The surface covered by the binder was a patch of helices and loops, part hydrophobic and part polar, on an SGNH hydrolase-type esterase domain-containing protein from Hyphomicrobiales. The binder was a helical, 78-residue minibinder. Nothing was measured experimentally: structures and binding effects alike were computed predictions.

Target sequence: MQHVKKAIADKSLSILVVGAGSSQLPGPNGAANSYPARLQQSLSRKLPGVQVSVTTDVKSRRTAVDMVKTLPAELAASHPALMLWQTATVDAMQAVDPDQFSQALDKGIRKARAAGADVMFINPQYSPRTESMIALGVYVENMRWVAVQQEVPVFDRFSLMKAWSDQGTFDLYSPTKKLDMAERVHDCIGRLLADLVLEAAKPTPPADNN

Starting binder: MSIEDLKELFEFVLELAENGDFEEYKEFFRRILRVLFRFYRRARRRKKDDDDDDDEDDEFIDLIEKVLDKFFDVIDAF

Predicted structure:
Amino acid sequence: MQHVKKAIADKSLSILVVGAGSSQLPGPNGAANSYPARLQQSLSRKLPGVQVSVTTDVKSRRTAVDMVKTLPAELAASHPALMLWQTATVDAMQAVDPDQFSQALDKGIRKARAAGADVMFINPQYSPRTESMIALGVYVENMRWVAVQQEVPVFDRFSLMKAWSDQGTFDLYSPTKKLDMAERVHDCIGRLLADLVLEAAKPTPPADNN
Amino acid sequence: MSIEDLKELFEFVLELAENGDFEEYKEFFRRILRVLFRFYRRARRRKKDDDDDDDEDDEFIDLIEKVLDKFFDVIDAF
């Protein structure tokens, strides 16, 4: 996370969120209530004196391959220190060749890093009403493997949301047009994502204290 | 399977999805989702290459998009 560390030290942190439809809520206030906006608010509170800017490239129904095609223009437009990349759901729905999916992830990482941005993945949302309809497993595993190989942190949105559902913290079976539950979920995601960004940007503690 | 057979199939899928009962038909929806995207991609490629089938391709694409809208309403709800 060297670009994030430098941006914080320079008092100006620009973040680009690239995502599919679960990265933005609907309606006239949807963007303001979605996790990218909540992330900006949480980071601003936790980094007093740092200008935090979050820009979104969020469009429904995009695969990772689709997102990579427009990524150079998005990176040039905002020059982010960090790209948060939410993907894999649509790739799984379309049964994109898992090797092509992994290659797209590698390509997107290379493009972001060449443009001066660190990368963090956000894996797919847990959607209990549609869980058995979408074979997510191979894409979640491939993203994890690419993340290990490329040293990219992963925000494990899937496991987090599944735990919330299993524990009764949130009712993820709620009707799709009732937004208050979705807004609370996105607020929690934004707060936890801010914590992961800051943790990933911390120096490694010295190992020689004994 | 003909284009008309696929239209009838996807109209049935749209009706099931509009009733909101994904859990009862989850195995059917899992299988149909792959078929849906396969023909969506084929129809969009044909539209790019052909200029004389626009109305029929547009109707088929519109039907597929309506079905996809119902799936995405649920999948992207949170």

Each candidate carried one or more replacements in the binder and was compared with the baseline, the best design up to that point.

## Candidate 1

The p.Ala77Val variant was predicted to bind less strongly than the baseline. Ala77, in the binder's C-terminal loop, had rested against target Thr176. With valine, the complex could not be modelled reliably, so any crowding by the branched side chain remained a guess.

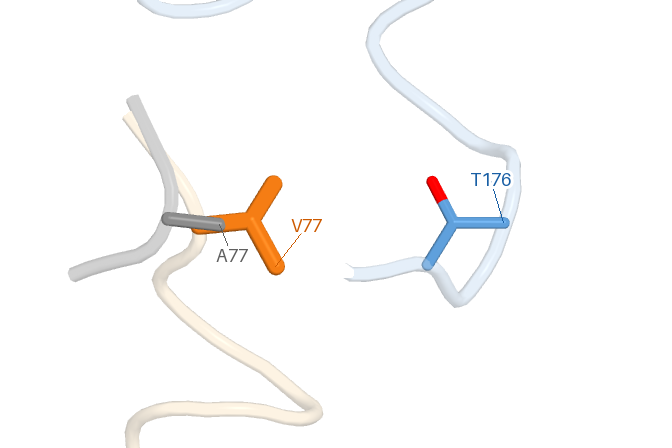
Close-up of p.Ala77Val and target Thr176, with the old side chain gray, the new one orange and target residues blue. Dashes in these pictures mark polar contacts in a single prediction; the text follows the consensus of the predictions, so the two can differ.

## Candidate 2

The modelled complex bearing p.Lys26Glu was likely no tighter or looser than the baseline. In binder helix 2, lysine had only grazed target Ser132 and Met133, and glutamate lay against Ser132. Tolerance of a charge reversal suggested that charge mattered little here.

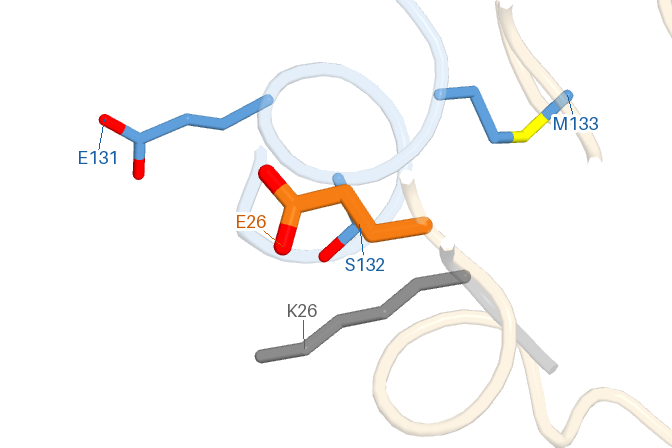
Close-up of p.Lys26Glu with target Glu131, Ser132 and Met133.

## Candidate 3

With p.Lys26Leu + p.Phe37Tyr + p.Ala77Gly, binding was expected to be compromised. In the baseline, binder Phe37 in helix 2 packed against target Met93 and Gln94, while Lys26 and Ala77 sat as described above. No dependable model of the new complex emerged, and no single replacement could be blamed.

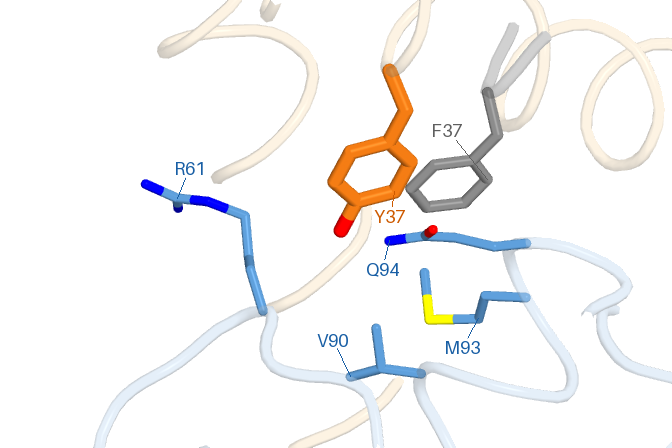
Close-up of p.Phe37Tyr with target Arg61, Val90, Met93 and Gln94.

## Candidate 4

The replacement p.Phe72Glu was predicted to improve binding. In binder helix 3, phenylalanine had packed against target Arg61, Val90 and Met93. Glutamate still touched Met93, reached Ser60, and hydrogen-bonded to the backbone of target Gly21 and Arg61. Exposed backbone groups there may have suited a polar partner better than a ring.

Binder Ala17 and Glu18, in helix 1, also gained backbone hydrogen bonds to target Arg129. This candidate became the baseline.

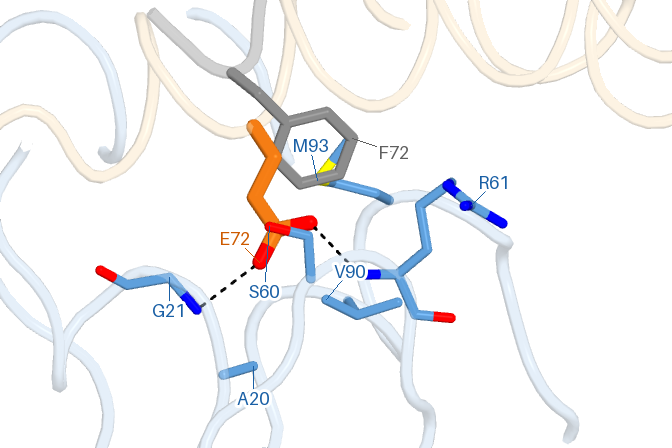
Close-up of p.Phe72Glu with target Gly21, Ser60, Arg61, Val90 and Met93.

## Candidate 5

When p.Lys26Phe + p.Phe29Trp + p.Asp76Asn was introduced, predicted binding was greatly weakened. The new rings in binder helix 2 kept the old contacts, 26 with target Ser132 and 29 with Met133. In the terminal loop, Asn76 stayed against target Gly21 and Ser22 but lost the aspartate's hydrogen bonds to Ser22 and its packing with Thr89 and Gln125. Removing the carboxylate was a plausible cause, though it was not tested alone.

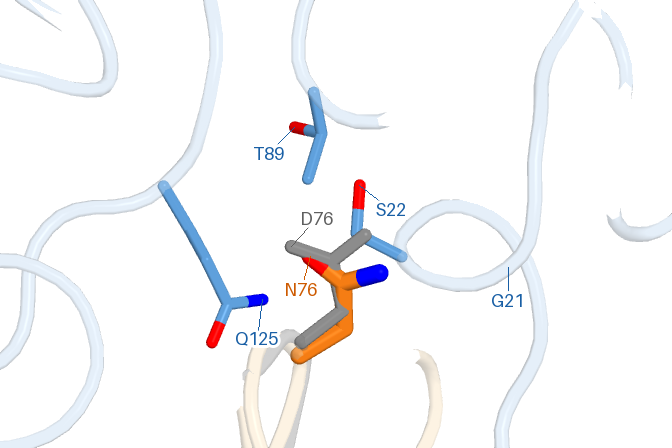
Close-up of p.Asp76Asn with target Gly21, Ser22, Thr89 and Gln125.

## Candidate 6

The p.Phe37Asn variant was predicted to bind about as strongly as the baseline. Asparagine kept the ring's contact with target Gln94 and added a hydrogen bond to the Met93 backbone, so an aromatic residue seemed dispensable here. The bonds from binder helix 1 to target Arg129 disappeared without a clear net cost.

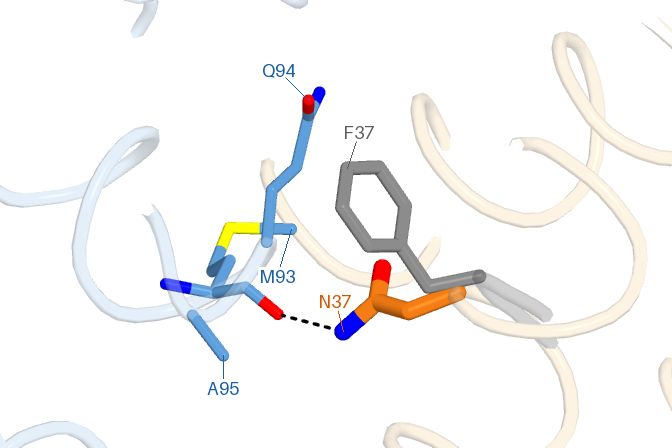
Close-up of p.Phe37Asn with target Met93, Gln94 and Ala95.

## Candidate 7

The modelled complex bearing p.Tyr40Phe was likely looser than the baseline. Tyr40, in binder helix 2, had only brushed target Arg61, and phenylalanine made no persistent contact. Farther away, binder Phe22 left target Pro128 and Tyr173. The hydroxyl appeared to matter, but its faint local contact did not explain why.

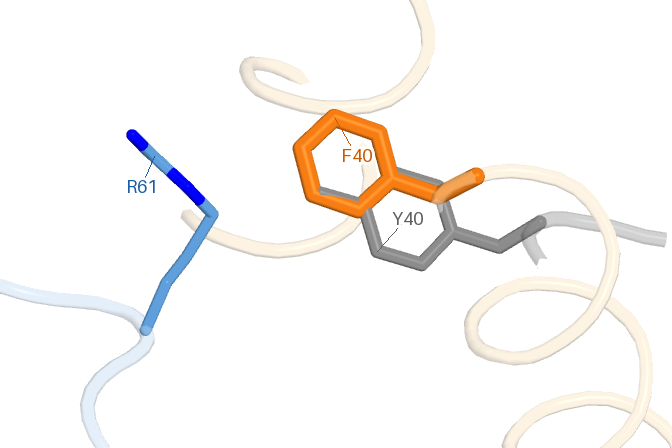
Close-up of p.Tyr40Phe with target Arg61.

## Candidate 8

With p.Ile75Ser, binding was expected to be severely compromised. Ile75, in binder helix 3, had nestled among target Met93, Thr130, Met133 and Ile134. Serine offered only a hydrogen bond to Thr130, which apparently could not make up for leaving this largely hydrophobic cluster unfilled.

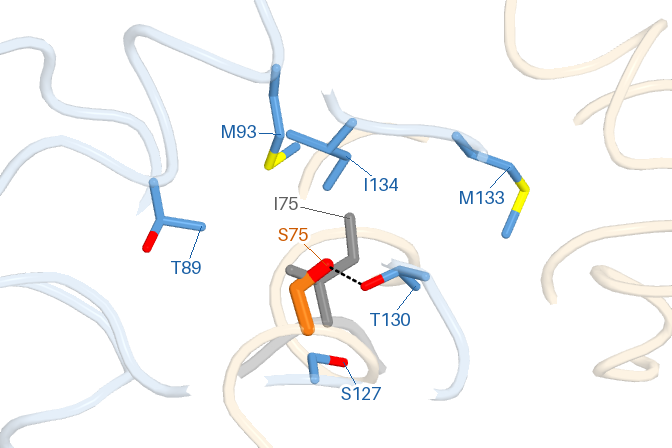
Close-up of p.Ile75Ser with target Met93, Thr130, Met133 and Ile134.

## Candidate 9

The combination p.Glu18Tyr + p.Glu23Asp + p.Glu65Phe was predicted to impair binding greatly. Binder Glu18 had formed a salt bridge with target Lys178, and Glu65, in helix 3, another with Arg61. Glu23, in helix 2, had been marginal to the interface. Losing those charge pairs could have mattered, but the new complex was too uncertain to interpret.

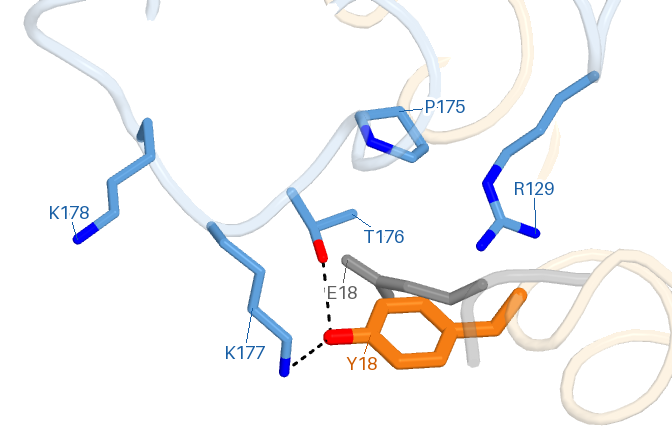
Close-up of p.Glu18Tyr with target Arg129, Lys177 and Lys178.

## Candidate 10

Introducing p.Ala17Ile + p.Leu33Ser + p.Ala77Lys weakened predicted binding sharply. Binder residue 17 kept its packing against target Met133 but lost its backbone bond to Arg129. Ser33, replacing a barely engaged leucine in helix 2, bonded to the backbone of target Met93. Lys77 exchanged alanine's contact with target Lys178 for hydrogen bonds to Gln125 and Ser174. The new bonds did not rescue the design, and the individual effects could not be separated.

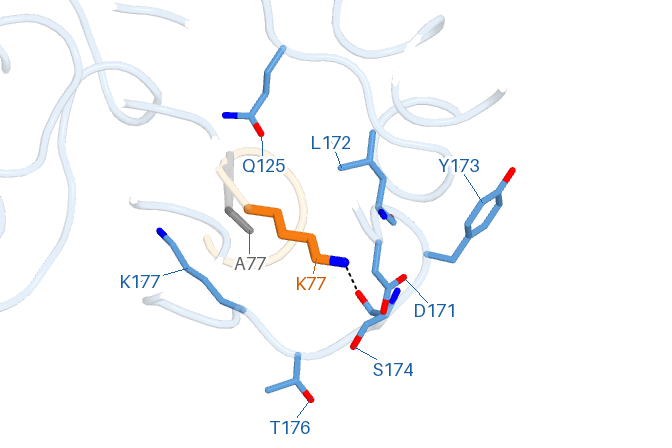
Close-up of p.Ala77Lys with target Gln125, Ser174 and Thr176.

## Candidate 11

The p.Glu65Ala variant was predicted to bind less strongly than the baseline. Alanine still touched target Arg61 but could not form the glutamate's salt bridge. This suggested that pairing with the arginine's positive charge was worth more than contact alone.

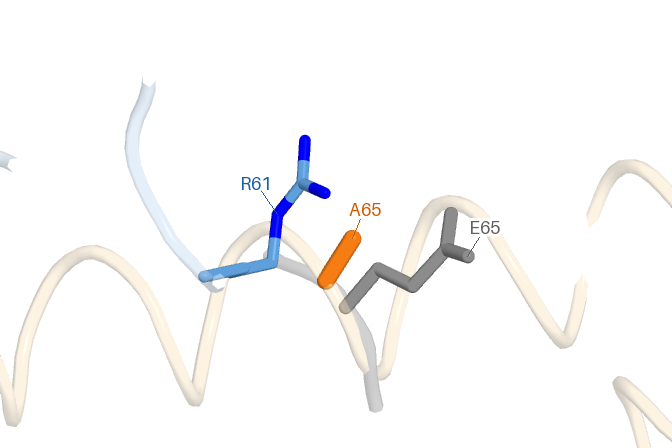
Close-up of p.Glu65Ala with target Arg61.

## Candidate 12

The modelled complex bearing p.Phe22Glu was likely looser than the baseline. Phe22, early in binder helix 2, had lain across target Pro128, Arg129, Ser132 and Tyr173, whereas glutamate reached only Ser132. A broad ring presumably covered the proline and tyrosine better than a charged chain could. Binder Glu72 also traded its bond to target Gly21 for a salt bridge with Arg61.

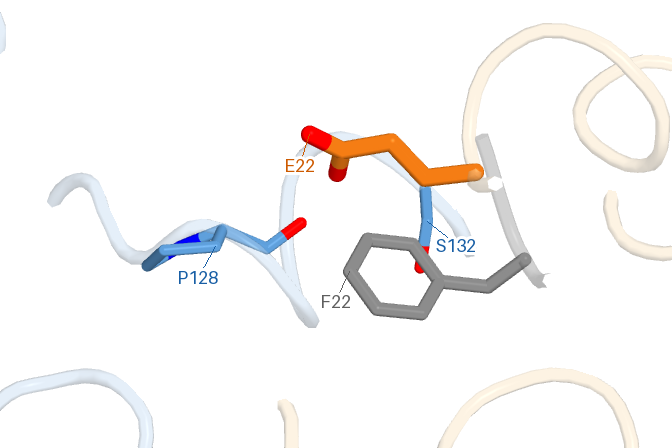
Close-up of p.Phe22Glu with target Pro128 and Ser132, the old binder superposed on the new pose.

## Candidate 13

With p.Phe22Trp + p.Arg41Met + p.Phe71Met, binding was expected to be about unchanged. Binder Trp22 retained target Pro128, Arg129 and Tyr173 and added Met133, consistent with a preference for a large ring. In helix 2, Met41 gave up arginine's faint contact with target Gln94. In helix 3, Met71 lost phenylalanine's packing against target Met133 and only skimmed Met93. Gains and losses may have cancelled.

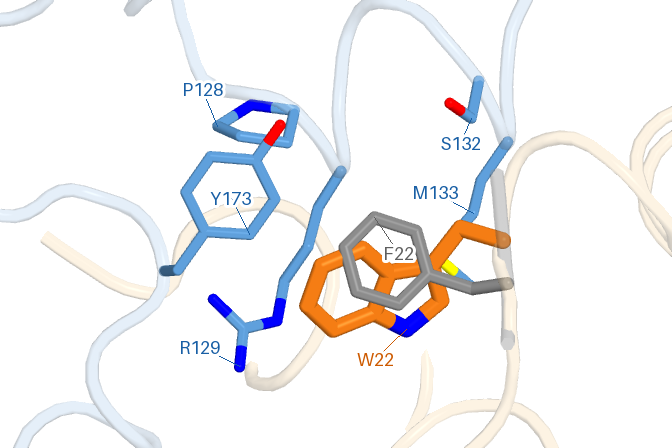
Close-up of p.Phe22Trp with target Pro128, Arg129, Met133 and Tyr173.

## Candidate 14

The combination p.Ala17Thr + p.Phe22His + p.Phe71Tyr was predicted to impair binding. Binder Thr17 swapped target Arg129 and Met133 for a backbone bond to Tyr173, while Tyr71 extended its packing from Met133 to Met93 and Ile134. The smaller, more polar His22 bonded to target Ser132 but lost phenylalanine's broad packing. That echoed p.Phe22Glu, although the histidine's share was not isolated.

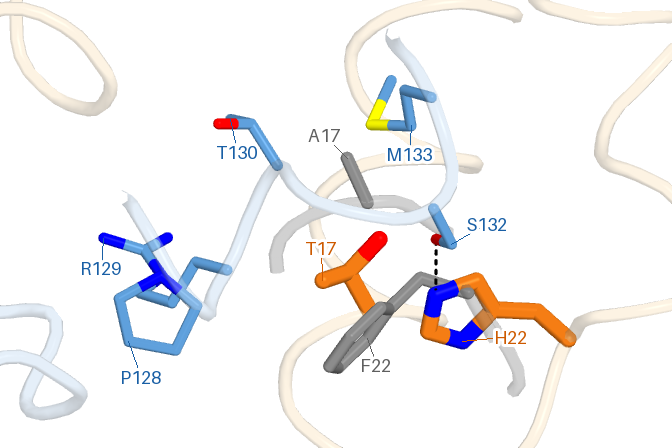
Close-up of p.Phe22His + p.Ala17Thr with target Pro128, Arg129, Ser132 and Met133, the old binder superposed on the new pose.

## Candidate 15

When p.Phe37Leu + p.Leu68Ile + p.Phe78Trp was introduced, predicted binding was weakened. Binder Leu37 still touched target Gln94, and Ile68 in helix 3 still touched Arg61. The terminal Trp78 kept its backbone bonds to target Gln125, Arg157 and His186 and stayed against Met161, Leu172, Met181 and Ala182. However, it exchanged Ser127 and Lys178 for Ser174 and Lys177, and binder Phe22 lost much of its packing. The larger terminal ring may have shifted the binder, but the other replacements could also have contributed.

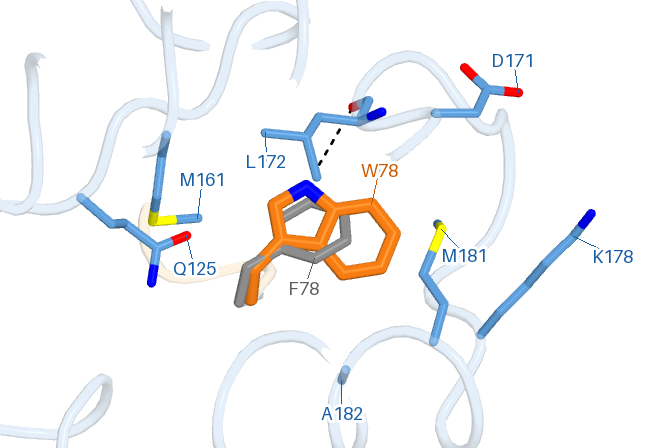
Close-up of p.Phe78Trp with target Gln125, Met161, Leu172, Met181 and Ala182.

## Candidate 16

The p.Arg41Asn + p.Glu72Arg + p.Asp76Glu variant was predicted to bind more strongly than the baseline. Binder Asn41 turned a glancing contact with target Gln94 into a hydrogen bond. Arg72 bonded to the backbone of target Gly21 and Gln24, where glutamate had used Gly21 and Arg61. The longer Glu76 preserved the carboxylate's bonds to target Ser22 and reached Met93. Binder Tyr40 also gained a hydrogen bond to target Arg61. The replacements were carried forward together, and none could be credited alone.

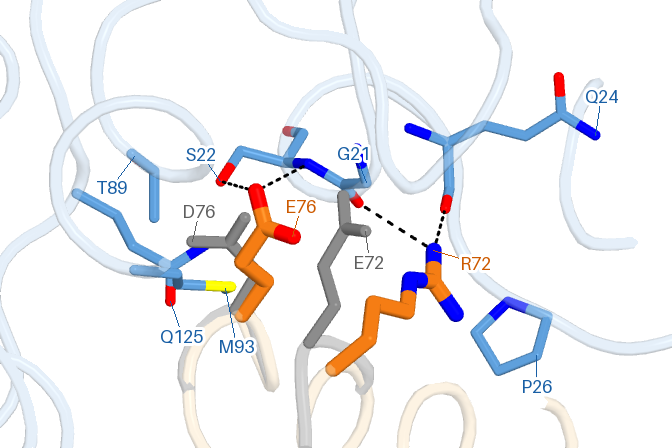
Close-up of p.Asp76Glu + p.Glu72Arg with target Gly21, Ser22, Gln24, Thr89 and Met93.

## Final design

Candidate 16 was the best overall, with a confidently modelled interface and far better predicted binding than the starting binder. Its net changes were p.Arg41Asn + p.Phe72Arg + p.Asp76Glu.

Final binder: MSIEDLKELFEFVLELAENGDFEEYKEFFRRILRVLFRFYNRARRRKKDDDDDDDEDDEFIDLIEKVLDKFRDVIEAF

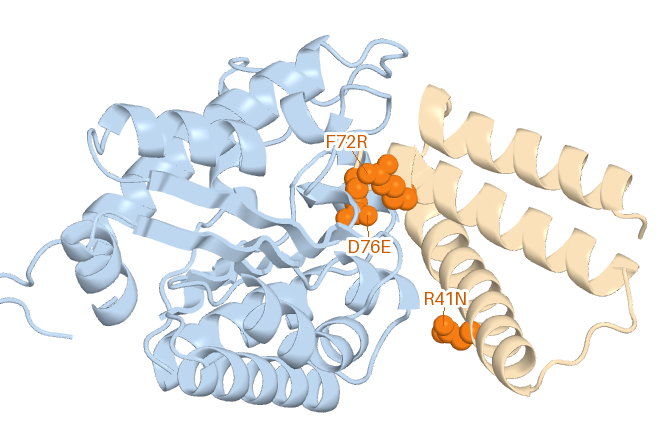
The whole final complex, with the target pale blue, the binder pale orange and side chains that differ from the start as orange spheres.

## What the target wanted

The predictions favored hydrophobic anchors: binder Ile75 amid target Met93, Met133 and Ile134, and a large aromatic residue at 22 over target Pro128 and Tyr173. The terminal Phe78 packed among target Met161, Leu172 and Met181, with its backbone bonded to Gln125, Arg157 and His186.

Around these, they favored a long polar side chain at binder position 72 that could reach the target Gly21 backbone; both glutamate and arginine did so. A carboxylate at 76 for target Ser22 and asparagine at 41 for Gln94 were also favored, though only on evidence from combined replacements. Binder Tyr40 and Glu65, near target Arg61, appeared worth keeping, while positions 26 and 37 each tolerated a very different residue.

The predictions argued against serine at 75, glutamate at 22, and removing the hydroxyl at 40 or the charge at 65. Every candidate that replaced Ala77 also fared worse, although only valine was tested alone.